The surface this nanobody covers is a largely helical face of a MarR family DNA-binding transcriptional regulator from Thermoclostridium caenicola. Aromatic and aliphatic side chains lie there alongside charged ones, offering both nonpolar packing and polar partners.

Target sequence: MVGSALALISAIRDRANRFLEEQMARHGLHGLVTSHGNILYNLFIHKEMSMKELSRVTGKDKSTITALVNKLLDLGYVTRKRDPEDQRSYCVSLTPKGAAMEKAFFQISEELMTTLYRGISEEEQQQLVALLKRIKDNF

Starting nanobody: QVQLQESGGGLVQAGGSLRLSCAVSGITASKAFMYWYRQAPGKQRELVAIILTSGSIEYADSAKGRFTISRDNTKNTVYLQMDNLKPEDTAVYYCNALQWGSSYWGQGTQVTVSS

The predicted pose of the binder on its target:
């Protein structure tokens, strides 16, 4: 068996996260981690999301989501209101400042994909994804 | 599972028009950053047009005023209307969908503009 695959997947994920954080900072999104980026991206798509929905899509528990959302609130990217269907929860939506970041997110995503596949042909990219999917399905 | 299928390419005389289509399956086109790129023989792939999830649109300088990108959410399809075509527009045209951390490409459709 060829070793090191899990170690490489972990290292790639860590380095990609650092790259995303650096690119967010270069595009004016200072002091944010990739989970903040994931929240903003989902809000570009869905416009408004409950805290429960944000927890589900990010895979973070409620205390972590609260901290992430509080940072975005403090920076003026999102606004929050009580969920009319669950008084113990909030719905989060983009402010005009937050919505204006969509072009930067497009650029950051493009930069990530370019860096990830530098020197790797389209055929090799397809093979890689197919193999990773097969490995994932073994669990 | 995610598939992008371009169509509508072909041979056209200079000054003519074509409408390219990108049929999207496996994802919702309005939930991705949708692009048209093109690649002429011996050249690097270049951006033509972008439509963002918000509906905001941007064009490369070479496409401004002649090309129009649009999205039909009921058909999950992105279009590129190309008017006043020139021989330098000859290329393979690619549809691309970009999400956070994911990118998907179509196979491309050939556009050939004759003098």
């Amino acid at each position: 068996m060829v070793g090191s695959a899990l170690a490489l997947i972990s290292a790639i994920r860590d380095r990609a996260n650092r790259f995303l954080e650096e690119q967010m900072a270069r595009h004016g999104l200072h002091g944010l981690v990739t989970s903040h980026g994931n929240i903003l991206y989902n809000l570009f798509i869905h416009k408004e999301m409950s805290m429960k929905e944000l927890s589900r899509v990010t895979g973070k528990d409620k205390s972590t989501i609260t901290a992430l959302v509080n940072k975005l609130l403090d920076l003026g990217y999102v606004t929050r209101k009580r969920d009319p269907e669950d008084q113990r929860s909030y719905c989060v939506s983009l402010t005009p400042k937050g919505a204006a970041m969509e072009k930067a997110f497009f650029q950051i995503s493009e930069e990530l994909m370019t860096t990830l596949y530098r020197g790797i042909s389209e055929e090799e990219q397809q093979q890689l994804v197919a193999l990773l999917k097969r490995i994932k399905d073994n669990f | 599972q995610v598939q992008l299928q371009e169509s509508g390419g072909g041979l056209v005389q200079a000054g003519g028009s074509l409408r390219l289509s990108c049929a999207v399956s496996g994802i919702t086109a309005s939930k991705a950053f949708m692009y048209w790129y093109r690649q002429a023989p011996g050249k690097q792939r270049e951006l033509v047009a972008i439509i963002l999830t918000s509906g905001s649109i941007e064009y490369a300088d070479s496409a401004k005023g002649r090309f129009t990108i649009s999205r039909d959410n009921t058909k999950n399809t992105v279009y590129l209307q190309m008017d006043n075509l020139k021989p330098e527009d000859t290329a393979v045209y690619y549809c691309n969908a970009l999400q956070w951390g994911s990118s998907y490409w179509g196979q491309g459709t050939q556009v050939t503009v004759s003098s």

All structures and outcomes here come from computational prediction, and real binding may differ. Residues are numbered sequentially along each chain, not by an antibody scheme. Each mutant is made from, and compared with, the current lead, which at first is the starting nanobody. Edits always concern the binder, mostly its three binding loops, CDR1, CDR2 and CDR3.

## Mutant 1: positions 52 and 98

The edits are leucine 52 to valine in CDR2 and leucine 98 to glycine in CDR3. Leu52 rests against the target's Glu102 and Phe106, and Leu98 against its Ser109 and Glu110.

The mutant is predicted to bind worse, with no reliable placement on the target. Both edits remove nonpolar bulk, and glycine may loosen the loop, but their effects cannot be separated.

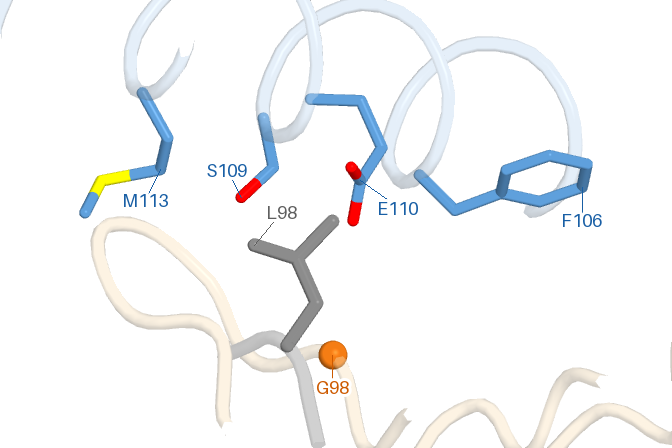
Leucine 98 to glycine near the target's Phe106, Ser109 and Glu110, with the old side chain in gray, the new residue in orange and the target in blue. Throughout, dashed lines are the polar contacts of just the one model drawn; only those that persist from model to model count as bonds in the text.

## Mutant 2: positions 32 and 33

In CDR1, we change alanine 32 to arginine and phenylalanine 33 to asparagine. Ala32 only grazes the target's Tyr41, while Phe33 lies against its Glu102, Phe105 and Phe106.

Predicted binding is worse, and the complex has no dependable arrangement. Asparagine is probably a poor substitute for a ring among aromatic neighbours, though the long arginine could also be responsible.

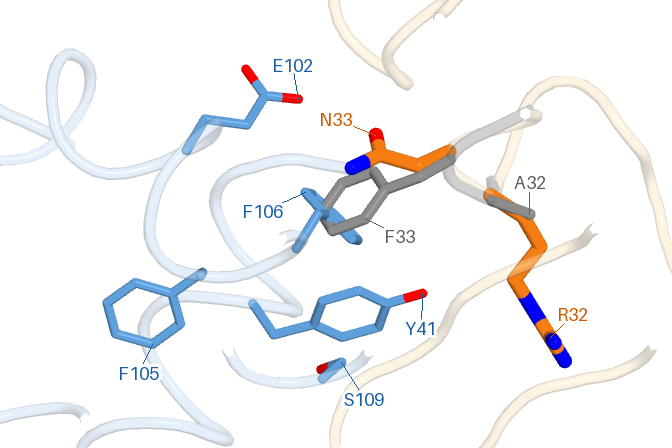
Phenylalanine 33 to asparagine and alanine 32 to arginine, with the target's Tyr41, Phe105 and Phe106.

## Mutant 3: position 58

The sole edit is glutamate 58 to glutamine. This CDR2 glutamate lies along the target's Lys103 and forms a salt bridge with it.

This version is predicted to bind worse and cannot be positioned with confidence. Glutamine keeps nearly the same shape but has no charge, which suggests that the charge pairing matters.

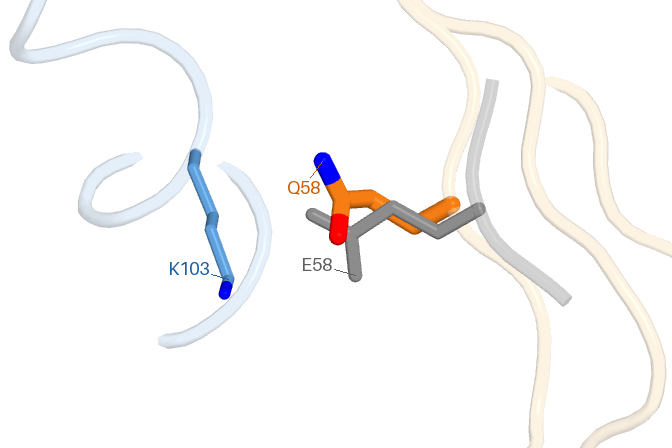
Glutamate 58 to glutamine beside the target's Lys103.

## Mutant 4: positions 50 and 102

Next come isoleucine 50 to aspartate in CDR2 and serine 102 to lysine in CDR3. Ile50 contacts the target's Phe106, and Ser102 brushes its Met113.

The pair is predicted to bind worse, and no trustworthy binding geometry emerges. Burying a carboxylate against a phenyl ring is a plausible cost, although the lysine may contribute.

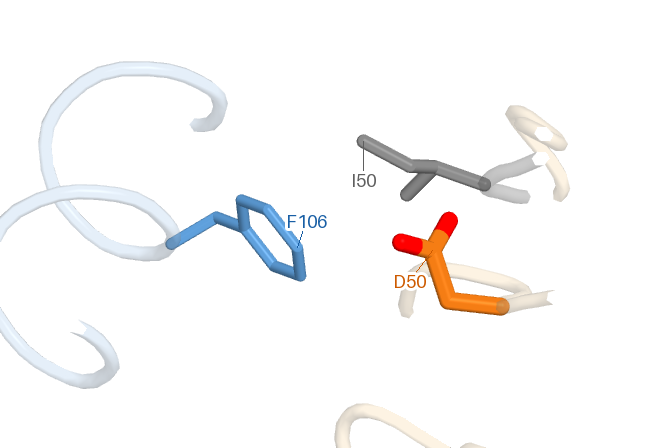
Isoleucine 50 to aspartate beside the target's Phe106.

## Mutant 5: position 103

Here the edit is serine 103 to tryptophan, in CDR3. The serine sits against the target's Met113.

The mutant is predicted to bind far better and becomes the current lead. Trp103 keeps the methionine contact, and the binder's Trp105 now reaches the target's Glu122. A broad indole ring probably covers the flexible, nonpolar methionine much more fully than serine can.

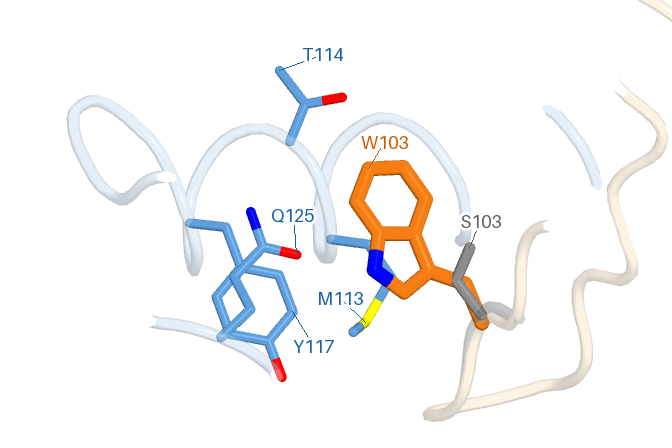
Serine 103 to tryptophan among the target's Met113, Thr114, Tyr117 and Gln125.

## Mutant 6: positions 54 and 103

This mutant combines serine 54 to valine in CDR2 with tryptophan 103 to phenylalanine. Ser54 hydrogen-bonds to the target's Glu102 through both backbone and side chain, and Trp103 covers the target's Met113.

The prediction is for far worse binding. Val54 still touches the glutamate but makes neither hydrogen bond, while Phe103 stays on the methionine with a smaller ring. Lost polar bonding, reduced coverage or both could explain the drop.

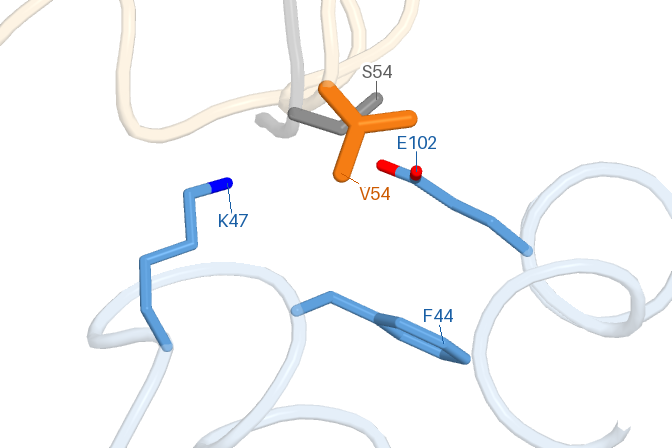
Serine 54 to valine with the target's Phe44, Lys47 and Glu102.

## Mutant 7: positions 31 and 102

We change lysine 31 to aspartate in CDR1 and serine 102 to glycine. Lys31 makes a backbone hydrogen bond to the target's Tyr41 and leans on its Ile45. Ser102 has only a glancing contact with the target's Met113.

Together these are predicted to bind better, and both enter the current lead. The edited positions keep the same contacts, so the gains appear elsewhere: the binder's Leu52 meets the target's Phe106, Trp100 reaches the target's Asn38, and Trp103 hydrogen-bonds to the target's Gln125. Glycine may let CDR3 settle more comfortably, but neither edit can be credited alone.

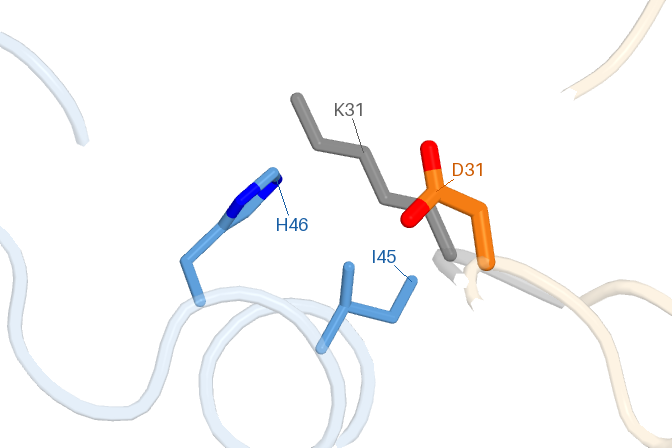
Lysine 31 to aspartate near the target's Ile45 and His46.

## Mutant 8: position 103

The edit is tryptophan 103 to serine. In the current lead, this ring spans the target's Met113, Thr114 and Tyr117 and hydrogen-bonds to its Gln125.

With serine restored, the nanobody is predicted to bind far worse and has no convincing docked position. This reversal supports the idea that the large ring anchors CDR3.

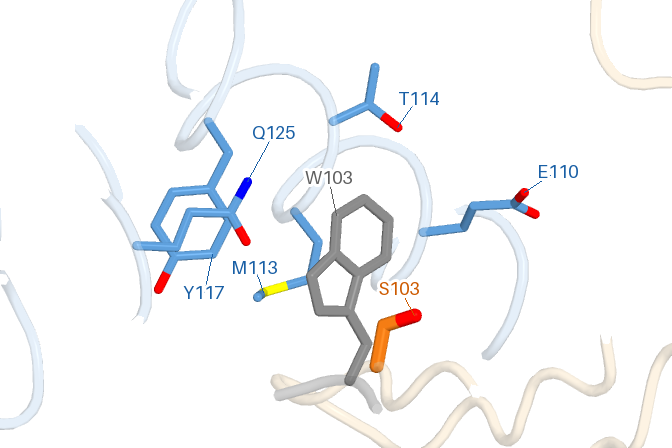
Tryptophan 103 to serine, with the target's Met113, Thr114, Tyr117 and Gln125.

## Mutant 9: positions 33 and 53

The edits are phenylalanine 33 to isoleucine and, in CDR2, threonine 53 to tyrosine. Phe33 now touches the target's Tyr41, Glu102, Phe105 and Phe106. Thr53 contacts the target's Ile45 and hydrogen-bonds to its Glu102 and the backbone of its Phe44.

Far worse binding is predicted. Of the ring's partners, Ile33 retains only Phe106. Tyr53 lies against the target's Phe44, Ile45 and Glu102, but keeps only its backbone bond to the glutamate. The binder's Trp103 also loses its hydrogen bond. Poorer filling of the aromatic cluster is a likely cause, though the bulky tyrosine may share the blame.

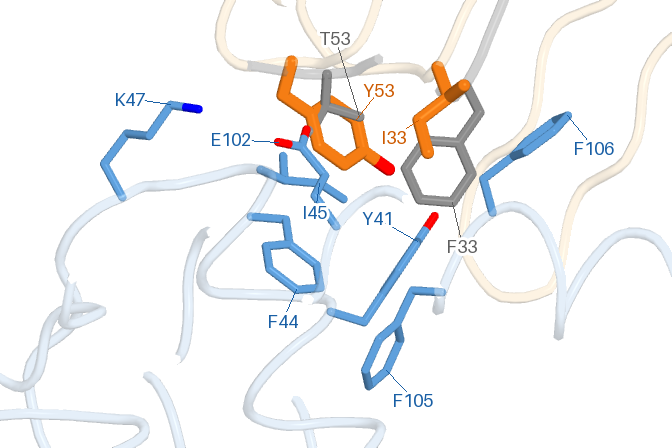
Threonine 53 to tyrosine and phenylalanine 33 to isoleucine, with the target's Tyr41, Phe44, Glu102 and Phe106.

## Mutant 10: positions 31 and 33

Now we change aspartate 31 to histidine and phenylalanine 33 to methionine. Asp31 has the backbone bond to the target's Tyr41 and touches its Ile45, while Phe33 sits in the target's aromatic cluster.

This combination is predicted to bind worse. His31 loses the bond, and Met33 contacts only the target's Phe106. New backbone bonds from the binder's Gln99 and Gly101 to the target's Ser109 evidently do not compensate. A flexible chain may be unable to replace a flat ring, but the histidine confounds that reading.

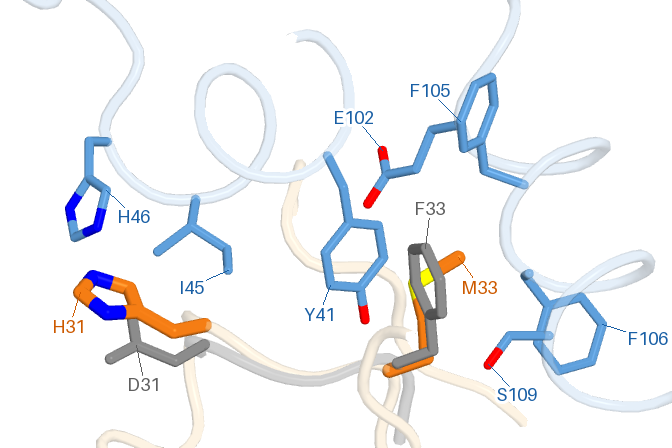
Phenylalanine 33 to methionine and aspartate 31 to histidine, with the target's Tyr41, Ile45, Phe105 and Phe106.

## Mutant 11: positions 32 and 102

This mutant carries alanine 32 to proline and glycine 102 to phenylalanine. The old residues just skim the target's Tyr41 and Met113, respectively.

It is predicted to bind far worse. Pro32 remains marginal, and Phe102 finds no lasting partner. The binder's Leu52 loses the target's Lys103 and Phe106, and Trp103 loses the target's Thr114. Both edits restrict the backbone, so they may disturb how the loops present other residues.

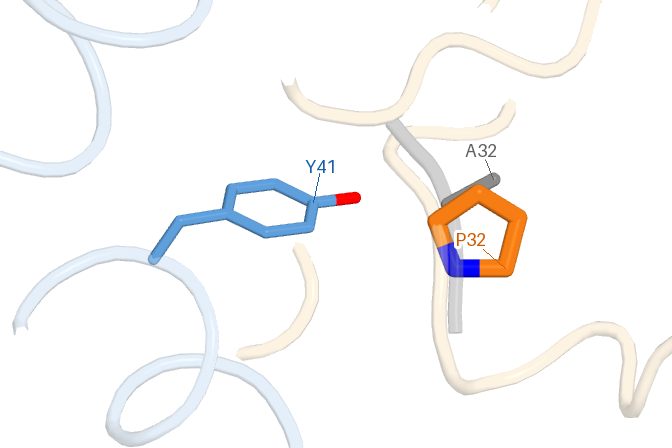
Alanine 32 to proline beside the target's Tyr41.

## Mutant 12: positions 53 and 101

The edits are threonine 53 to isoleucine and, in CDR3, glycine 101 to leucine. Thr53 bonds to the target's Glu102 and Phe44 backbone and touches its Ile45. Gly101 makes scant contact with the target's Leu112 and Met113.

Binding is predicted to be better, and the current lead takes on both edits. Ile53 gives up the hydroxyl's bonds, keeps the backbone bond to the target's Glu102, and nestles against its Tyr41, Phe44 and Ile45. Leu101 reaches the target's Leu20, and the backbones of the binder's Gln99 and Trp100 bond to the target's Ser109. Added nonpolar packing at either site could account for the gain.

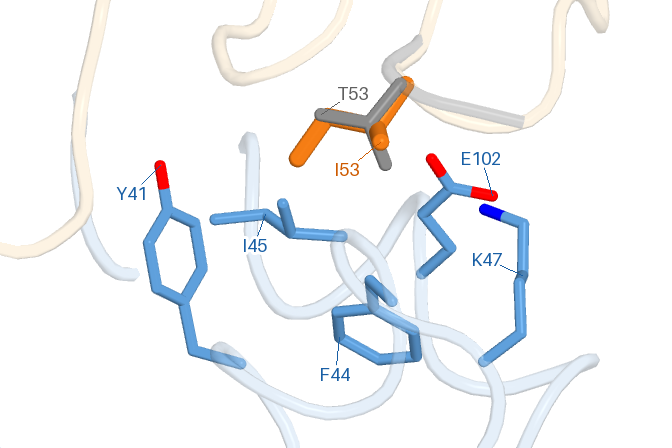
Threonine 53 to isoleucine among the target's Tyr41, Phe44, Ile45 and Glu102.

## Mutant 13: positions 33 and 98

We pair phenylalanine 33 to leucine with leucine 98 to proline. Phe33 contacts the target's Tyr41, Glu102, Phe105 and Phe106, and Leu98 its Phe106, Ser109 and Glu110.

The result is predicted to bind far worse. Leu33 no longer reaches the target's Tyr41 or Phe105, and Pro98 hardly meets its Phe106. The binder's Tyr35 and Ile50 also come away from that ring. Packing around the target's Phe106 seems to unravel, through either edit or both.

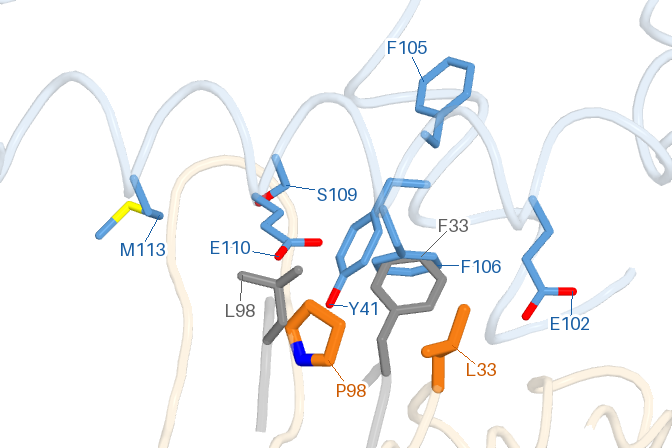
Phenylalanine 33 to leucine and leucine 98 to proline, with the target's Tyr41, Phe105, Phe106 and Glu110.

## Mutant 14: position 103

The single edit is tryptophan 103 to tyrosine. Trp103 currently lies on the target's Met113 and Tyr117 and bonds to its Gln125.

Tyrosine here is predicted to bind worse. It keeps only the methionine contact, and a new salt bridge from the binder's Arg45 to the target's Glu110 does not make up the difference. Aromatic character alone seems insufficient, and the indole's size and NH group probably both help.

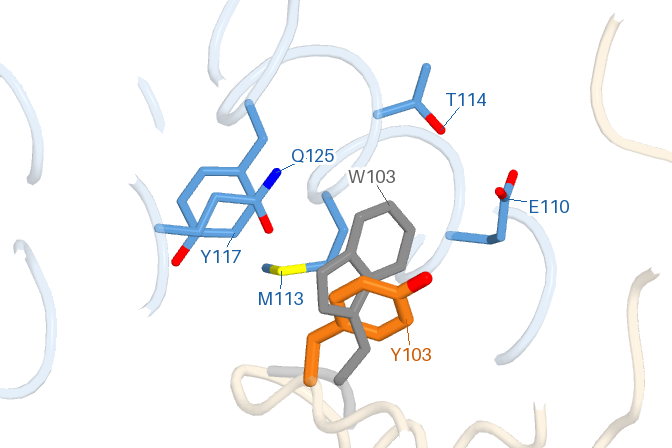
Tryptophan 103 to tyrosine, with the target's Met113, Tyr117 and Gln125.

## Mutant 15: position 35

In CDR1, we change tyrosine 35 to arginine. The tyrosine rests on the target's Phe106.

Predicted binding is about the same, so the current lead stays. Arg35 keeps that contact and adds a salt bridge to the target's Glu110. The new charge pair may merely offset the cost of stripping water from the charged groups.

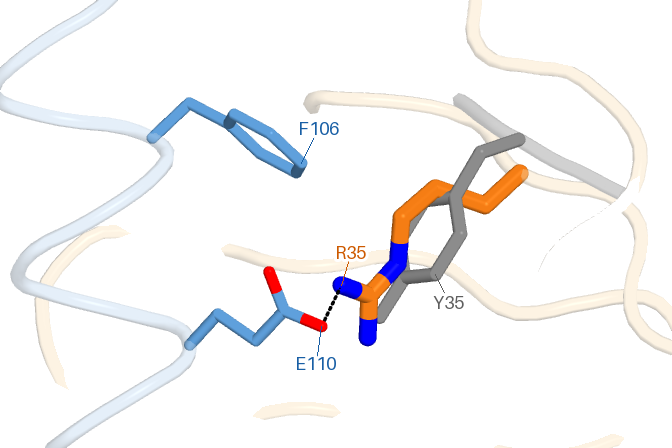
Tyrosine 35 to arginine beside the target's Phe106 and Glu110.

## Mutant 16: positions 100 and 101

The edits are tryptophan 100 to isoleucine and leucine 101 to tryptophan. Trp100 contacts the target's Leu20, Gly37, Tyr41, Phe105, Ile108 and Ser109, and Leu101 touches its Leu20.

The mutant is predicted to bind far worse. Ile100 contacts only the target's Tyr41, to which its backbone now bonds, and Trp101 only the target's Leu20. A ring moved one position along apparently cannot refill the pocket that Trp100 leaves.

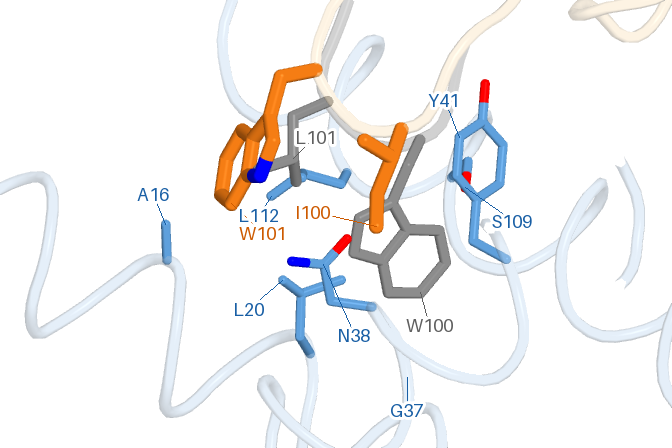
Tryptophan 100 to isoleucine and leucine 101 to tryptophan, with the target's Leu20, Gly37, Tyr41 and Ser109.

## What this target wants

The best design overall is mutant 12, which carries Asp31, Ile53, Leu101, Gly102 and Trp103. It is predicted to bind far better than the starting nanobody, with a confidently modelled interface.

Final sequence: QVQLQESGGGLVQAGGSLRLSCAVSGITASDAFMYWYRQAPGKQRELVAIILISGSIEYADSAKGRFTISRDNTKNTVYLQMDNLKPEDTAVYYCNALQWLGWYWGQGTQVTVSS

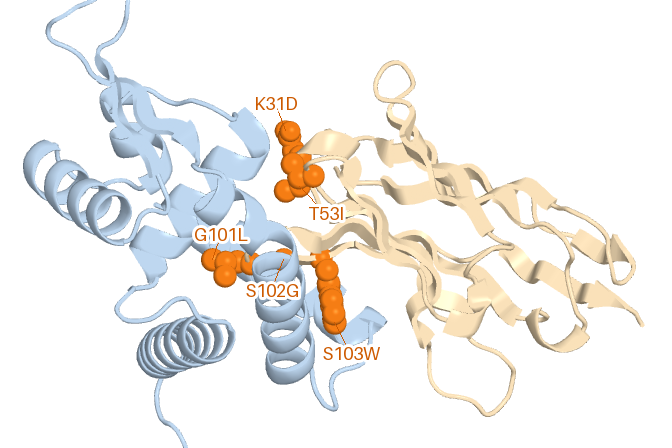
The final complex, with the target in pale blue, the binder in pale orange and side chains that differ from the start as orange spheres.

The predictions favor large aromatic anchors on the binder. The clearest is tryptophan at 103, over the target's Met113 and Tyr117. Trp100 fills the pocket lined by the target's Leu20, Tyr41, Phe105 and Ile108, and Phe33 joins the aromatic cluster, although those two binder residues are only tested in paired edits.

Around these anchors, the predictions favor aliphatic side chains: Ile50 and Leu98 on the target's Phe106, Leu52 nearby, Ile53 by the target's Phe44 and Ile45, and Leu101 on its Leu20. They also favor a negative charge at binder position 58 for the target's Lys103 and, less certainly, a small hydrogen-bonding residue at 54 for its Glu102. Binder position 35 accepts tyrosine or arginine.

The edits to avoid are those that shrink the aromatic anchors or neutralize Glu58. Paired edits also warn against burying charge on the target's Phe106, placing proline at binder positions 32 or 98, and adding bulk at binder position 102.